User: Which surface of the target, a flavin-dependent reductase from Mycobacteroides, does this 73-residue minibinder cover?

Target: MPTSLDEYRRLRDTRVGVDRTRTLSFYRTLSSTVSIVSAMSEELGPLGLTVSAVSAVSAEPPLLSVCLAHESQTLRAAAESGRFAVHVLQAHQRGLATEFATSNTPRFRAHGFAHTFGAPVLTEAETWTVCDVVDTCGYGDRTLLIGHVIHTHEGTKGAPLVWHDSSFLPVTEHQERD

Starting binder: MRYKNFEDLTEAELEKIFRFLVRFLKNYGLDPRNVDDETFEEMVRYFLYIRGINDDDFFRQFLRRFREFVRSR

This is the structural model for those sequences.
Amino acid sequence: MPTSLDEYRRLRDTRVGVDRTRTLSFYRTLSSTVSIVSAMSEELGPLGLTVSAVSAVSAEPPLLSVCLAHESQTLRAAAESGRFAVHVLQAHQRGLATEFATSNTPRFRAHGFAHTFGAPVLTEAETWTVCDVVDTCGYGDRTLLIGHVIHTHEGTKGAPLVWHDSSFLPVTEHQERD
Amino acid sequence: MRYKNFEDLTEAELEKIFRFLVRFLKNYGLDPRNVDDETFEEMVRYFLYIRGINDDDFFRQFLRRFREFVRSR
């Protein structure tokens, strides 16, 4: 709490927090796995969107979070159906990541999918989960989608696809040959 | 922590939670209007548990309001 009128006035008039340019500069130093979030829309069919903001939240109960733009059609489909899938991508799947990155327009028909626990799962995916929607919460310019993990699948191992400094990290042949 | 007391929920917040819970129940093959009371209560308690809410007084108030919500639809 401010201790004087002058101190109160300074706090009131002072912008709190780092400006947008410095914020984005810092965010580019983070490294994240790349995933595709998918959901069934009654109107549009299966939808998917590439994201880099998937986080483990809790082991008991099993929860994860996904951060999406407020206007995302995939977010809307997830909220309306109550189910969504998260596909954790491998390094060789950057083309898939790029394809799903630029719009919420339906594109699952080109890739094949299975209807799994009420969510569309890409047949190409090696590692994925299906979740119940528990909540959505708006924070700043994004919506946090909370999922209760109800099914997991882990297939053939591979190097993870990583997003860093506004790009996919170069795939090193040594790591992929592991 | 946002929901320390049931009275802290606005009507808009409560309706949002109810819509998610209806979808949750339906996705497990349960019709909220035609499910036995014991199963209904177990699923509501579990849904609140996964949202981090374990208080019995909260649960009883939530359950009463949710039954009203289901009947009004």
């Amino acid at each position: 709490m401010p201790t004087s009128l002058d101190e109160y006035r300074r706090l009131r008039d002072t912008r709190v927090g780092v400006d947008r340019t410095r914020t984005l500069s810092f965010y580019r130093t983070l490294s994240s796995t790349v995933s595709i979030v998918s959901a069934m829309s009654e109107e549009l069919g299966p939808l998917g969107l590439t994201v880099s903001a998937v986080s483990a939240v809790s082991a008991e109960p099993p929860l994860l979070s996904v951060c999406l733009a407020h206007e995302s059609q995939t977010l809307r489909a997830a909220a309306e159906s109550g189910r969504f899938a998260v596909h954790v991508l491998q390094a060789h799947q950057r083309g898939l990541a790029t394809e799903f990155a630029t719009s919420n327009t339906p594109r699952f028909r080109a890739h094949g999918f299975a209807h799994t626990f009420g969510a569309p799962v890409l047949t190409e995916a090696e590692t994925w989960t299906v979740c119940d929607v528990v909540d959505t919460c708006g924070y700043g310019d994004r919506t946090l989608l909370i999922g209760h993990v109800i099914h997991t699948h882990e297939g053939t191992k591979g190097a993870p696809l990583v997003w860093h400094d506004s790009s996919f990290l170069p795939v090193t042949e040594h790591q992929e040959r592991d | 922590m946002r929901y320390k007391n049931f009275e802290d929920l606005t009507e808009a917040e409560l309706e949002k939670i109810f819509r998610f819970l209806v979808r949750f129940l339906k996705n497990y093959g349960l019709d909220p209007r035609n499910v036995d009371d014991e199963t209904f209560e177990e699923m509501v308690r579990y849904f609140l548990y996964i949202r981090g809410i374990n208080d019995d007084d909260f649960f009883r108030q939530f359950l009463r309001r949710f039954r009203e919500f289901v009947r009004s639809r």

Advisor: Two binder helices cover the target's strand from D132 to T136, the helix end at A79 to S81, and nearby G82, R83, H148, E60 and P61. Structures and outcomes alike are computed predictions, with nothing measured in a lab. Every residue we discuss numbered 60 or higher is the target's; the rest are the binder's.

User: The first candidate makes F24S, Y28W and I50V. F24 and Y28 lie against D132, Y28 hydrogen-bonding to it, and I50 touches P61, V134 and H148. What happens?

Advisor: It scores far below the start, with no reliable placement on the target. Lost packing and the missing tyrosine hydroxyl may both contribute.

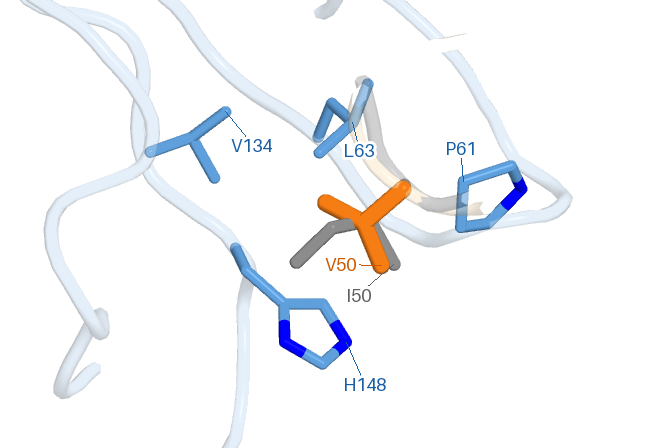
I50V is shown near target P61, V134 and H148, with the old side chain gray, the new one orange and target residues blue. Throughout, dashed lines are the polar contacts of just the one model drawn; the text counts only contacts that most of the models share.

User: What about R23S with R51N? R23 hydrogen-bonds to the E80 backbone, while R51 bonds to the V134 backbone and forms a salt bridge with D135.

Advisor: The pair is predicted to diminish binding greatly, leaving the pose uncertain. Short, neutral side chains probably cannot replace both arginines' reach and charge.

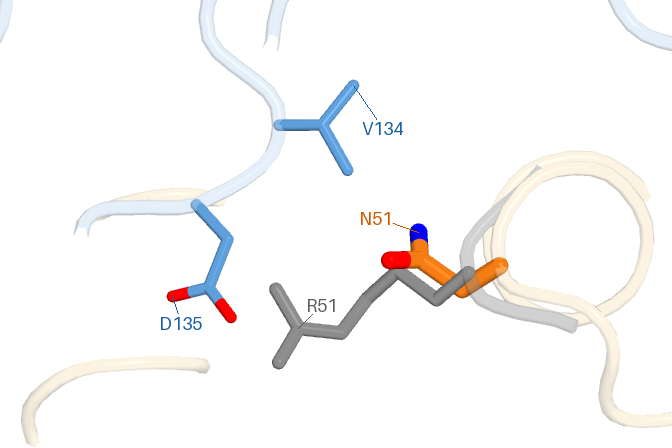
R51N is overlaid on the earlier pose beside target V134 and D135.

User: And F20Y with N27Q? F20 rests on A79, V133, D135 and T136; N27 hydrogen-bonds to the S81 backbone and to R83.

Advisor: This is computed to be very unfavorable, and no clear docking emerges. An added hydroxyl and a longer amide may not fit these close contacts.

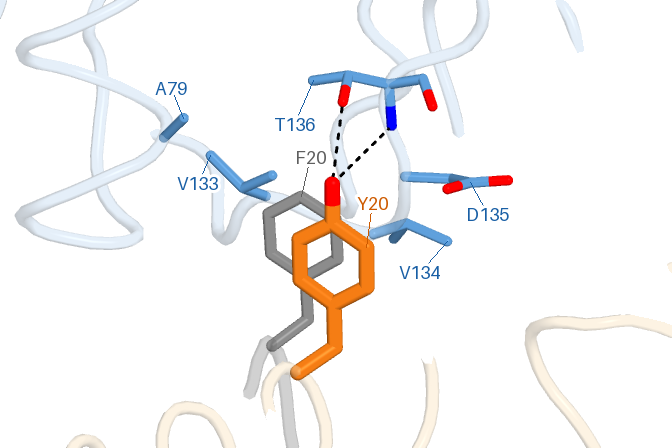
F20Y appears with target A79 and V133 to T136.

User: Next come Y28R and Y46K, replacing tyrosines that hydrogen-bond to D132 and H148, respectively. How do they fare?

Advisor: They are predicted to boost binding, and both enter the running best. R28 forms a salt bridge with D132, despite the nearby positive R83. K46 has no lasting contact, and I50 leaves P61. The new charge pair plausibly outweighs those losses, though neither mutation is tested alone.

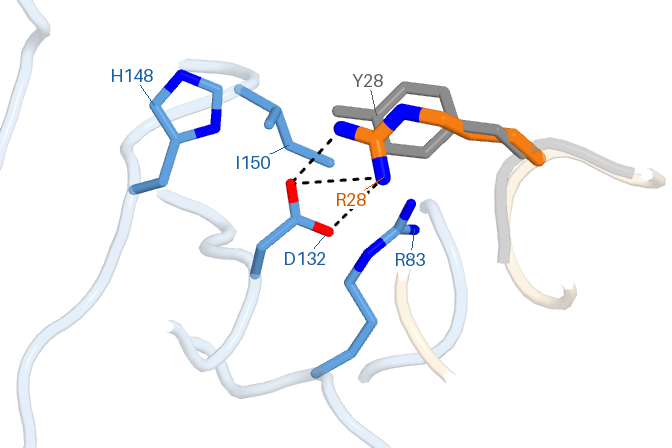
Y28R is shown with target R83, D132, H148 and I150.

User: What if that design takes F20L and Y49F? F20 spans A79 and the strand, while Y49 hydrogen-bonds to E60 and leans on P61.

Advisor: It scores below the running best. L20 touches only V133, and F49 merely grazes E60. Losing the hydroxyl's bond to that carboxylate may be part of the cost.

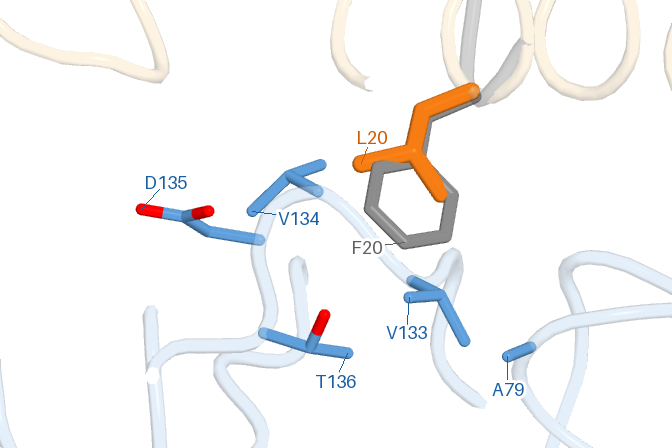
F20L is drawn beside target A79 and V133 to T136.

User: How about N27E and I50G? N27 bonds to the S81 backbone, and I50 sits against V134 and H148.

Advisor: The candidate is far less likely to bind, by the model, and has no dependable pose. Presumably glycine removes nonpolar packing, while glutamate cannot donate a hydrogen bond as the amide can.

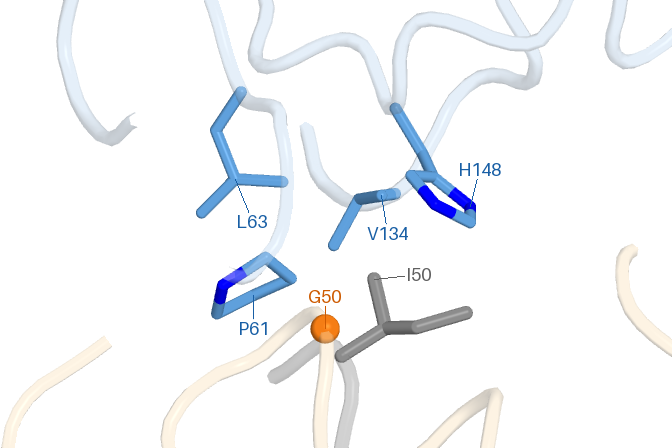
I50G appears near target P61, L63, V134 and H148.

User: Consider Y49F, I50H and R51K. The originals contact E60 and P61, V134 and H148, and V134 and D135, respectively.

Advisor: The set is computed to be strongly unfavorable, with no trustworthy arrangement. Lysine keeps the charge but offers fewer hydrogen bonds, which may compound a lost hydroxyl and a more polar position 50.

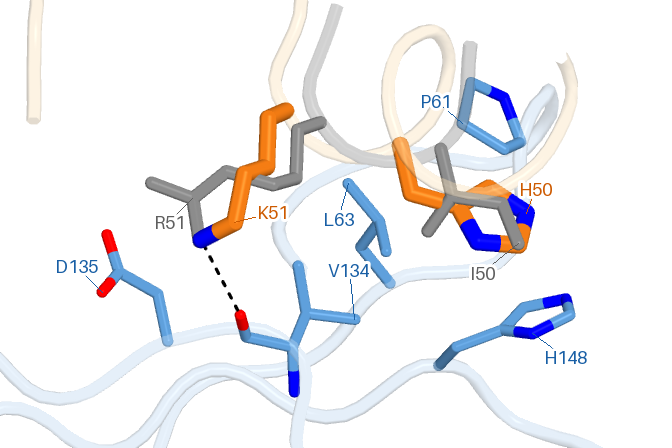
I50H and R51K are shown with target P61, V134, D135 and H148.

User: What do T10S and F20I do? T10 is in a loop with no regular target contact; F20 covers A79, V133, D135 and T136.

Advisor: The candidate scores above the running best and replaces it. S10 stays uninvolved, I20 settles on V134 and D135, and F47 now meets V134. R23 loses its packing on S81 and G82, as does R51 on V134. Nonpolar repacking around V134 may explain the gain, although T10S could contribute.

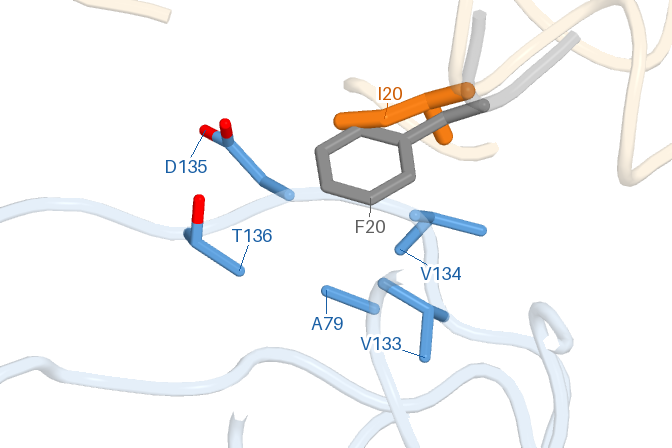
F20I is drawn with target A79 and V133 to T136.

User: And I20R, F24A and N27M? I20 lies on V134 and D135, F24 on D132, and N27 bonds to S81 and R83.

Advisor: They are predicted to diminish binding sharply, and the binder's position becomes unclear. The first helix probably loses both nonpolar packing and an amide hydrogen bond.

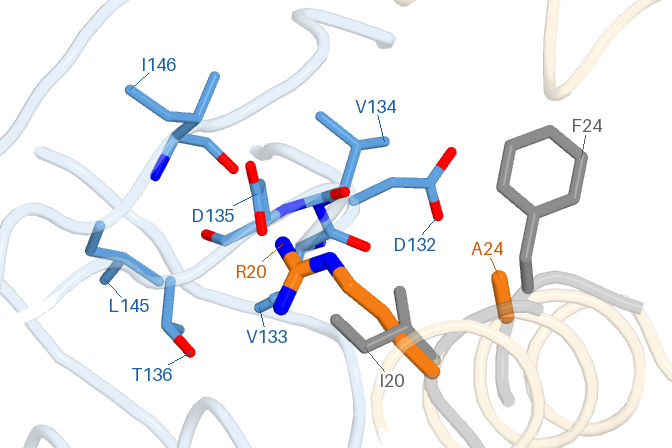
I20R and F24A are overlaid on the earlier pose along target D132 to T136.

User: What of R2Q, R28L and F47Y? R2 brushes Y139, R28 pairs with D132, and F47 touches V134.

Advisor: This candidate is less likely to bind, by the model. Q2 has no stable partner and L28 only skims R83. Y47 adds a hydrogen bond to the V134 backbone, and R23 and F24 gain packing, apparently too little to offset the lost salt bridge.

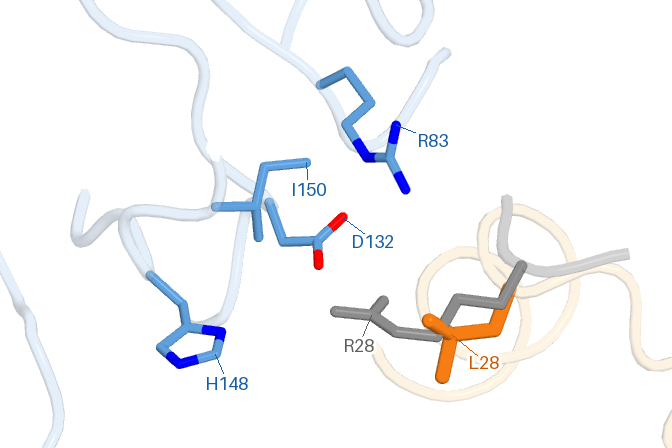
R28L appears beside target R83 and D132.

User: Suppose we make F24L and R28M, where F24 presses on D132 and R28 pairs with its charge?

Advisor: The result scores far below the running best. L24 still reaches D132 and R23 regains S81 and G82, but M28 holds no contact. This again suggests that D132 favors a polar partner at 28, though losing the ring at 24 may also matter.

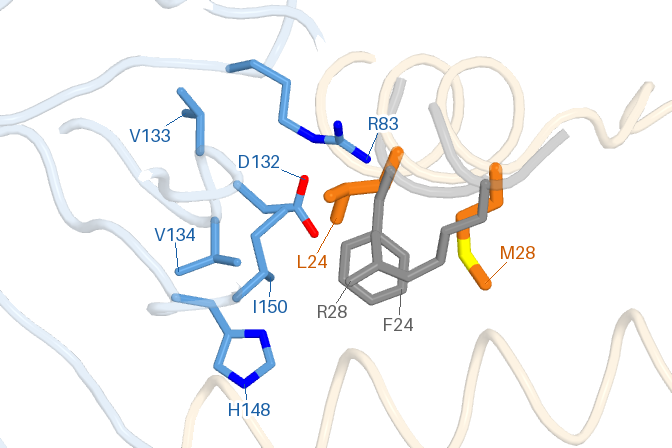
F24L and R28M are shown with target R83, D132 and V134.

User: How do F47I and I50V compare? Both original residues touch V134, and I50 also meets H148.

Advisor: They are computed to be unfavorable. Both replacements keep those partners, while I20 slips off D135. Smaller side chains may fill the space less well, but the contacts explain little.

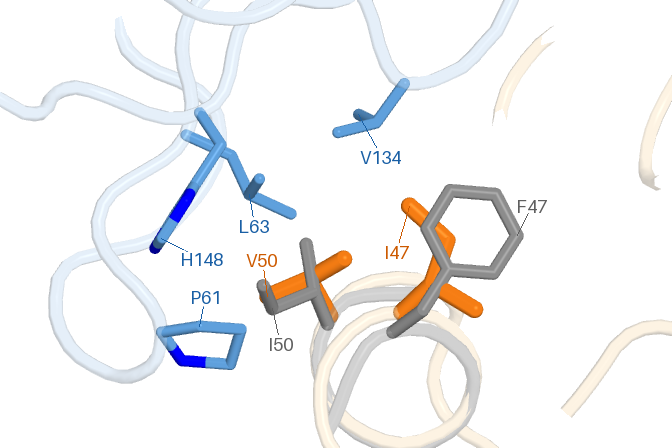
I50V and F47I are drawn near target V134 and H148.

User: What about I50V with K16E? I50 rests on V134 and H148; K16 forms a salt bridge with D135 and bonds to the T136 backbone.

Advisor: This pair is predicted to diminish binding greatly. V50 keeps its partners, but E16 disengages, and I20 and F24 lose their strand contacts, though R23 and R51 gain some packing. Since the previous candidate shares I50V and suffers less, charge reversal beside D135 is the likelier main cause.

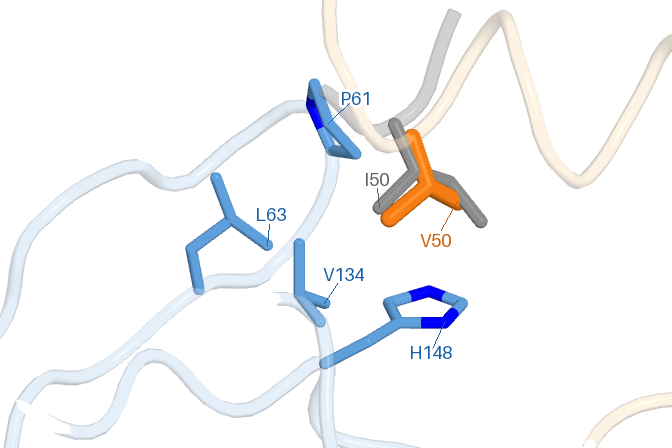
I50V appears with target P61, L63, V134 and H148.

User: And K16E, R28Y and R51L? K16 and R51 pair with D135, and R28 with D132.

Advisor: By the model, it is much less likely to bind, with no convincing pose. Stripping these positive charges probably leaves a poor match for the acidic strand.

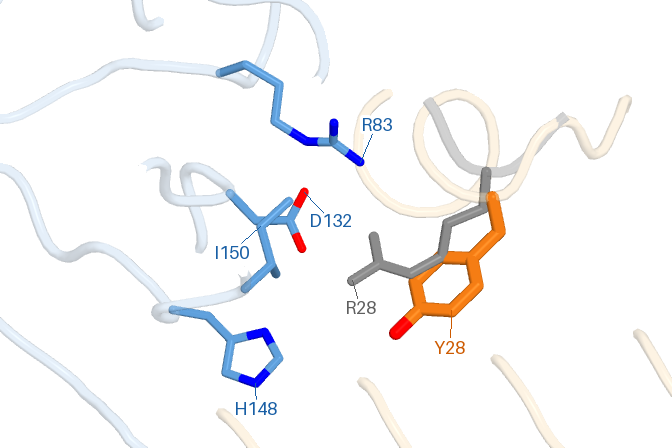
R28Y is overlaid on the earlier pose near target R83 and D132.

User: What follows from M1S, L9V and R23N? M1 and L9 are loop residues without steady partners, and R23 bonds to the E80 backbone.

Advisor: The combination is computed to be favorable and becomes the running best. N23 hydrogen-bonds to the backbones of A79 and E80 and nestles against S81 and G82. S1 and V9 remain uninvolved, while E13 comes near the like-charged D135. The short amide seems to suit this helix end, though its effect is not isolated.

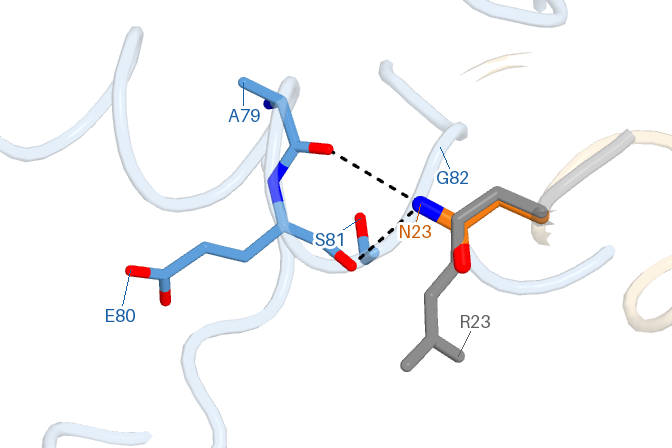
R23N is shown with target A79, E80, S81 and G82.

User: Then what about N23K and F47S, given N23's backbone bonds and F47's contact with V134?

Advisor: The candidate scores below the running best. K23 keeps E80 and G82 but loses A79 and S81, S47 lets go of V134, and R51 trades its D135 salt bridge for packing on V134. Either mutation could be responsible.

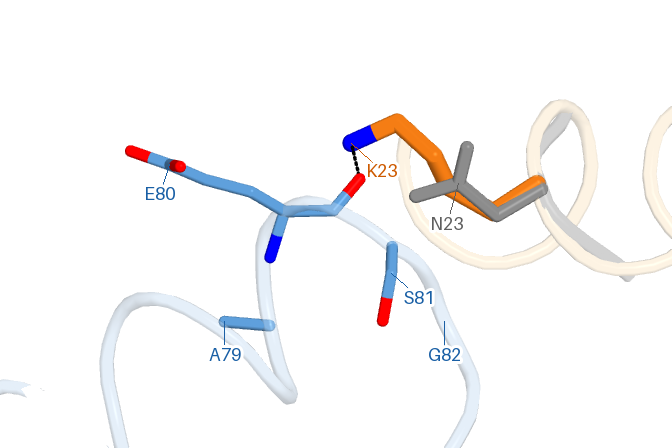
N23K is drawn beside target A79 to G82.

User: How about I20V, N23R and R28H? I20 touches V134 and D135, N23 bonds to A79 and E80, and R28 pairs with D132.

Advisor: They are predicted to diminish binding. V20 retains only V134, R23 misses A79, and H28 offers D132 a hydrogen bond instead of a salt bridge. K16 also loses its bridge to D135, so poorer charge pairing may contribute.

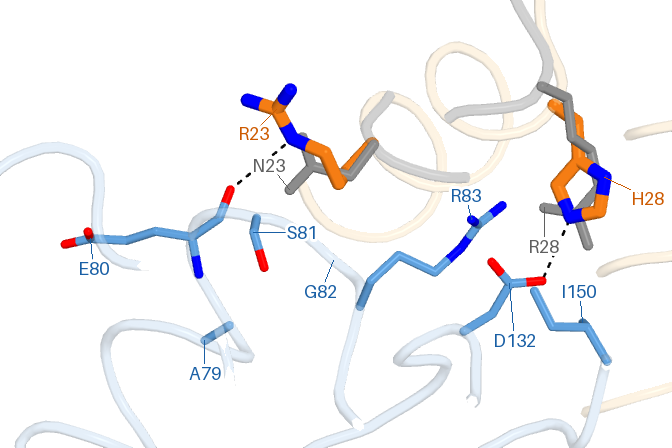
N23R and R28H appear with target A79 to R83 and D132.

User: Which design is best overall, and what does this target want?

Advisor: The best carries M1S, L9V, T10S, F20I, R23N, Y28R and Y46K. It scores far above the start, with a confidently predicted interface.

Final binder: SRYKNFEDVSEAELEKIFRILVNFLKNRGLDPRNVDDETFEEMVRKFLYIRGINDDDFFRQFLRRFREFVRSR

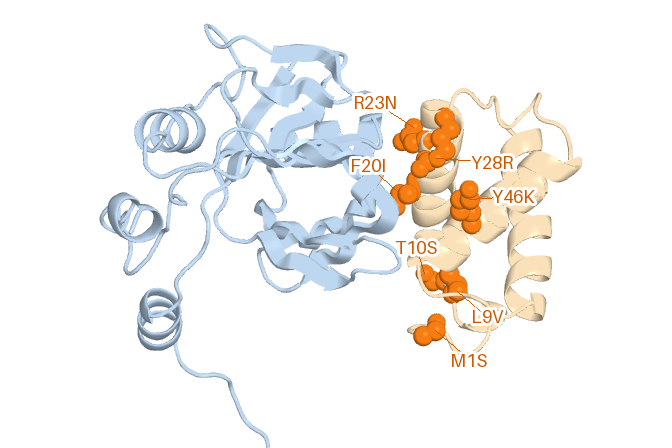
The whole complex shows the target in pale blue and the binder in pale orange, with changed side chains as orange spheres.

The predictions favor positive side chains facing the target's acidic strand: K16 and R51 at D135, joined by R2 in the final design, and R28 at D132. They favor substantial nonpolar residues, I20, F47 and I50, around V134, with F24 against D132. At the edges, they prefer short amides at 23 and 27 for the target backbone from A79 to S81, and Y49 for its hydrogen bond to E60.

Candidates fare worse with an acid at 16, a nonpolar residue at 28, smaller side chains at 24, 47 or 50, or replacements for N27 or R51. Those are the changes to avoid, though each is inferred from mutations made in combination.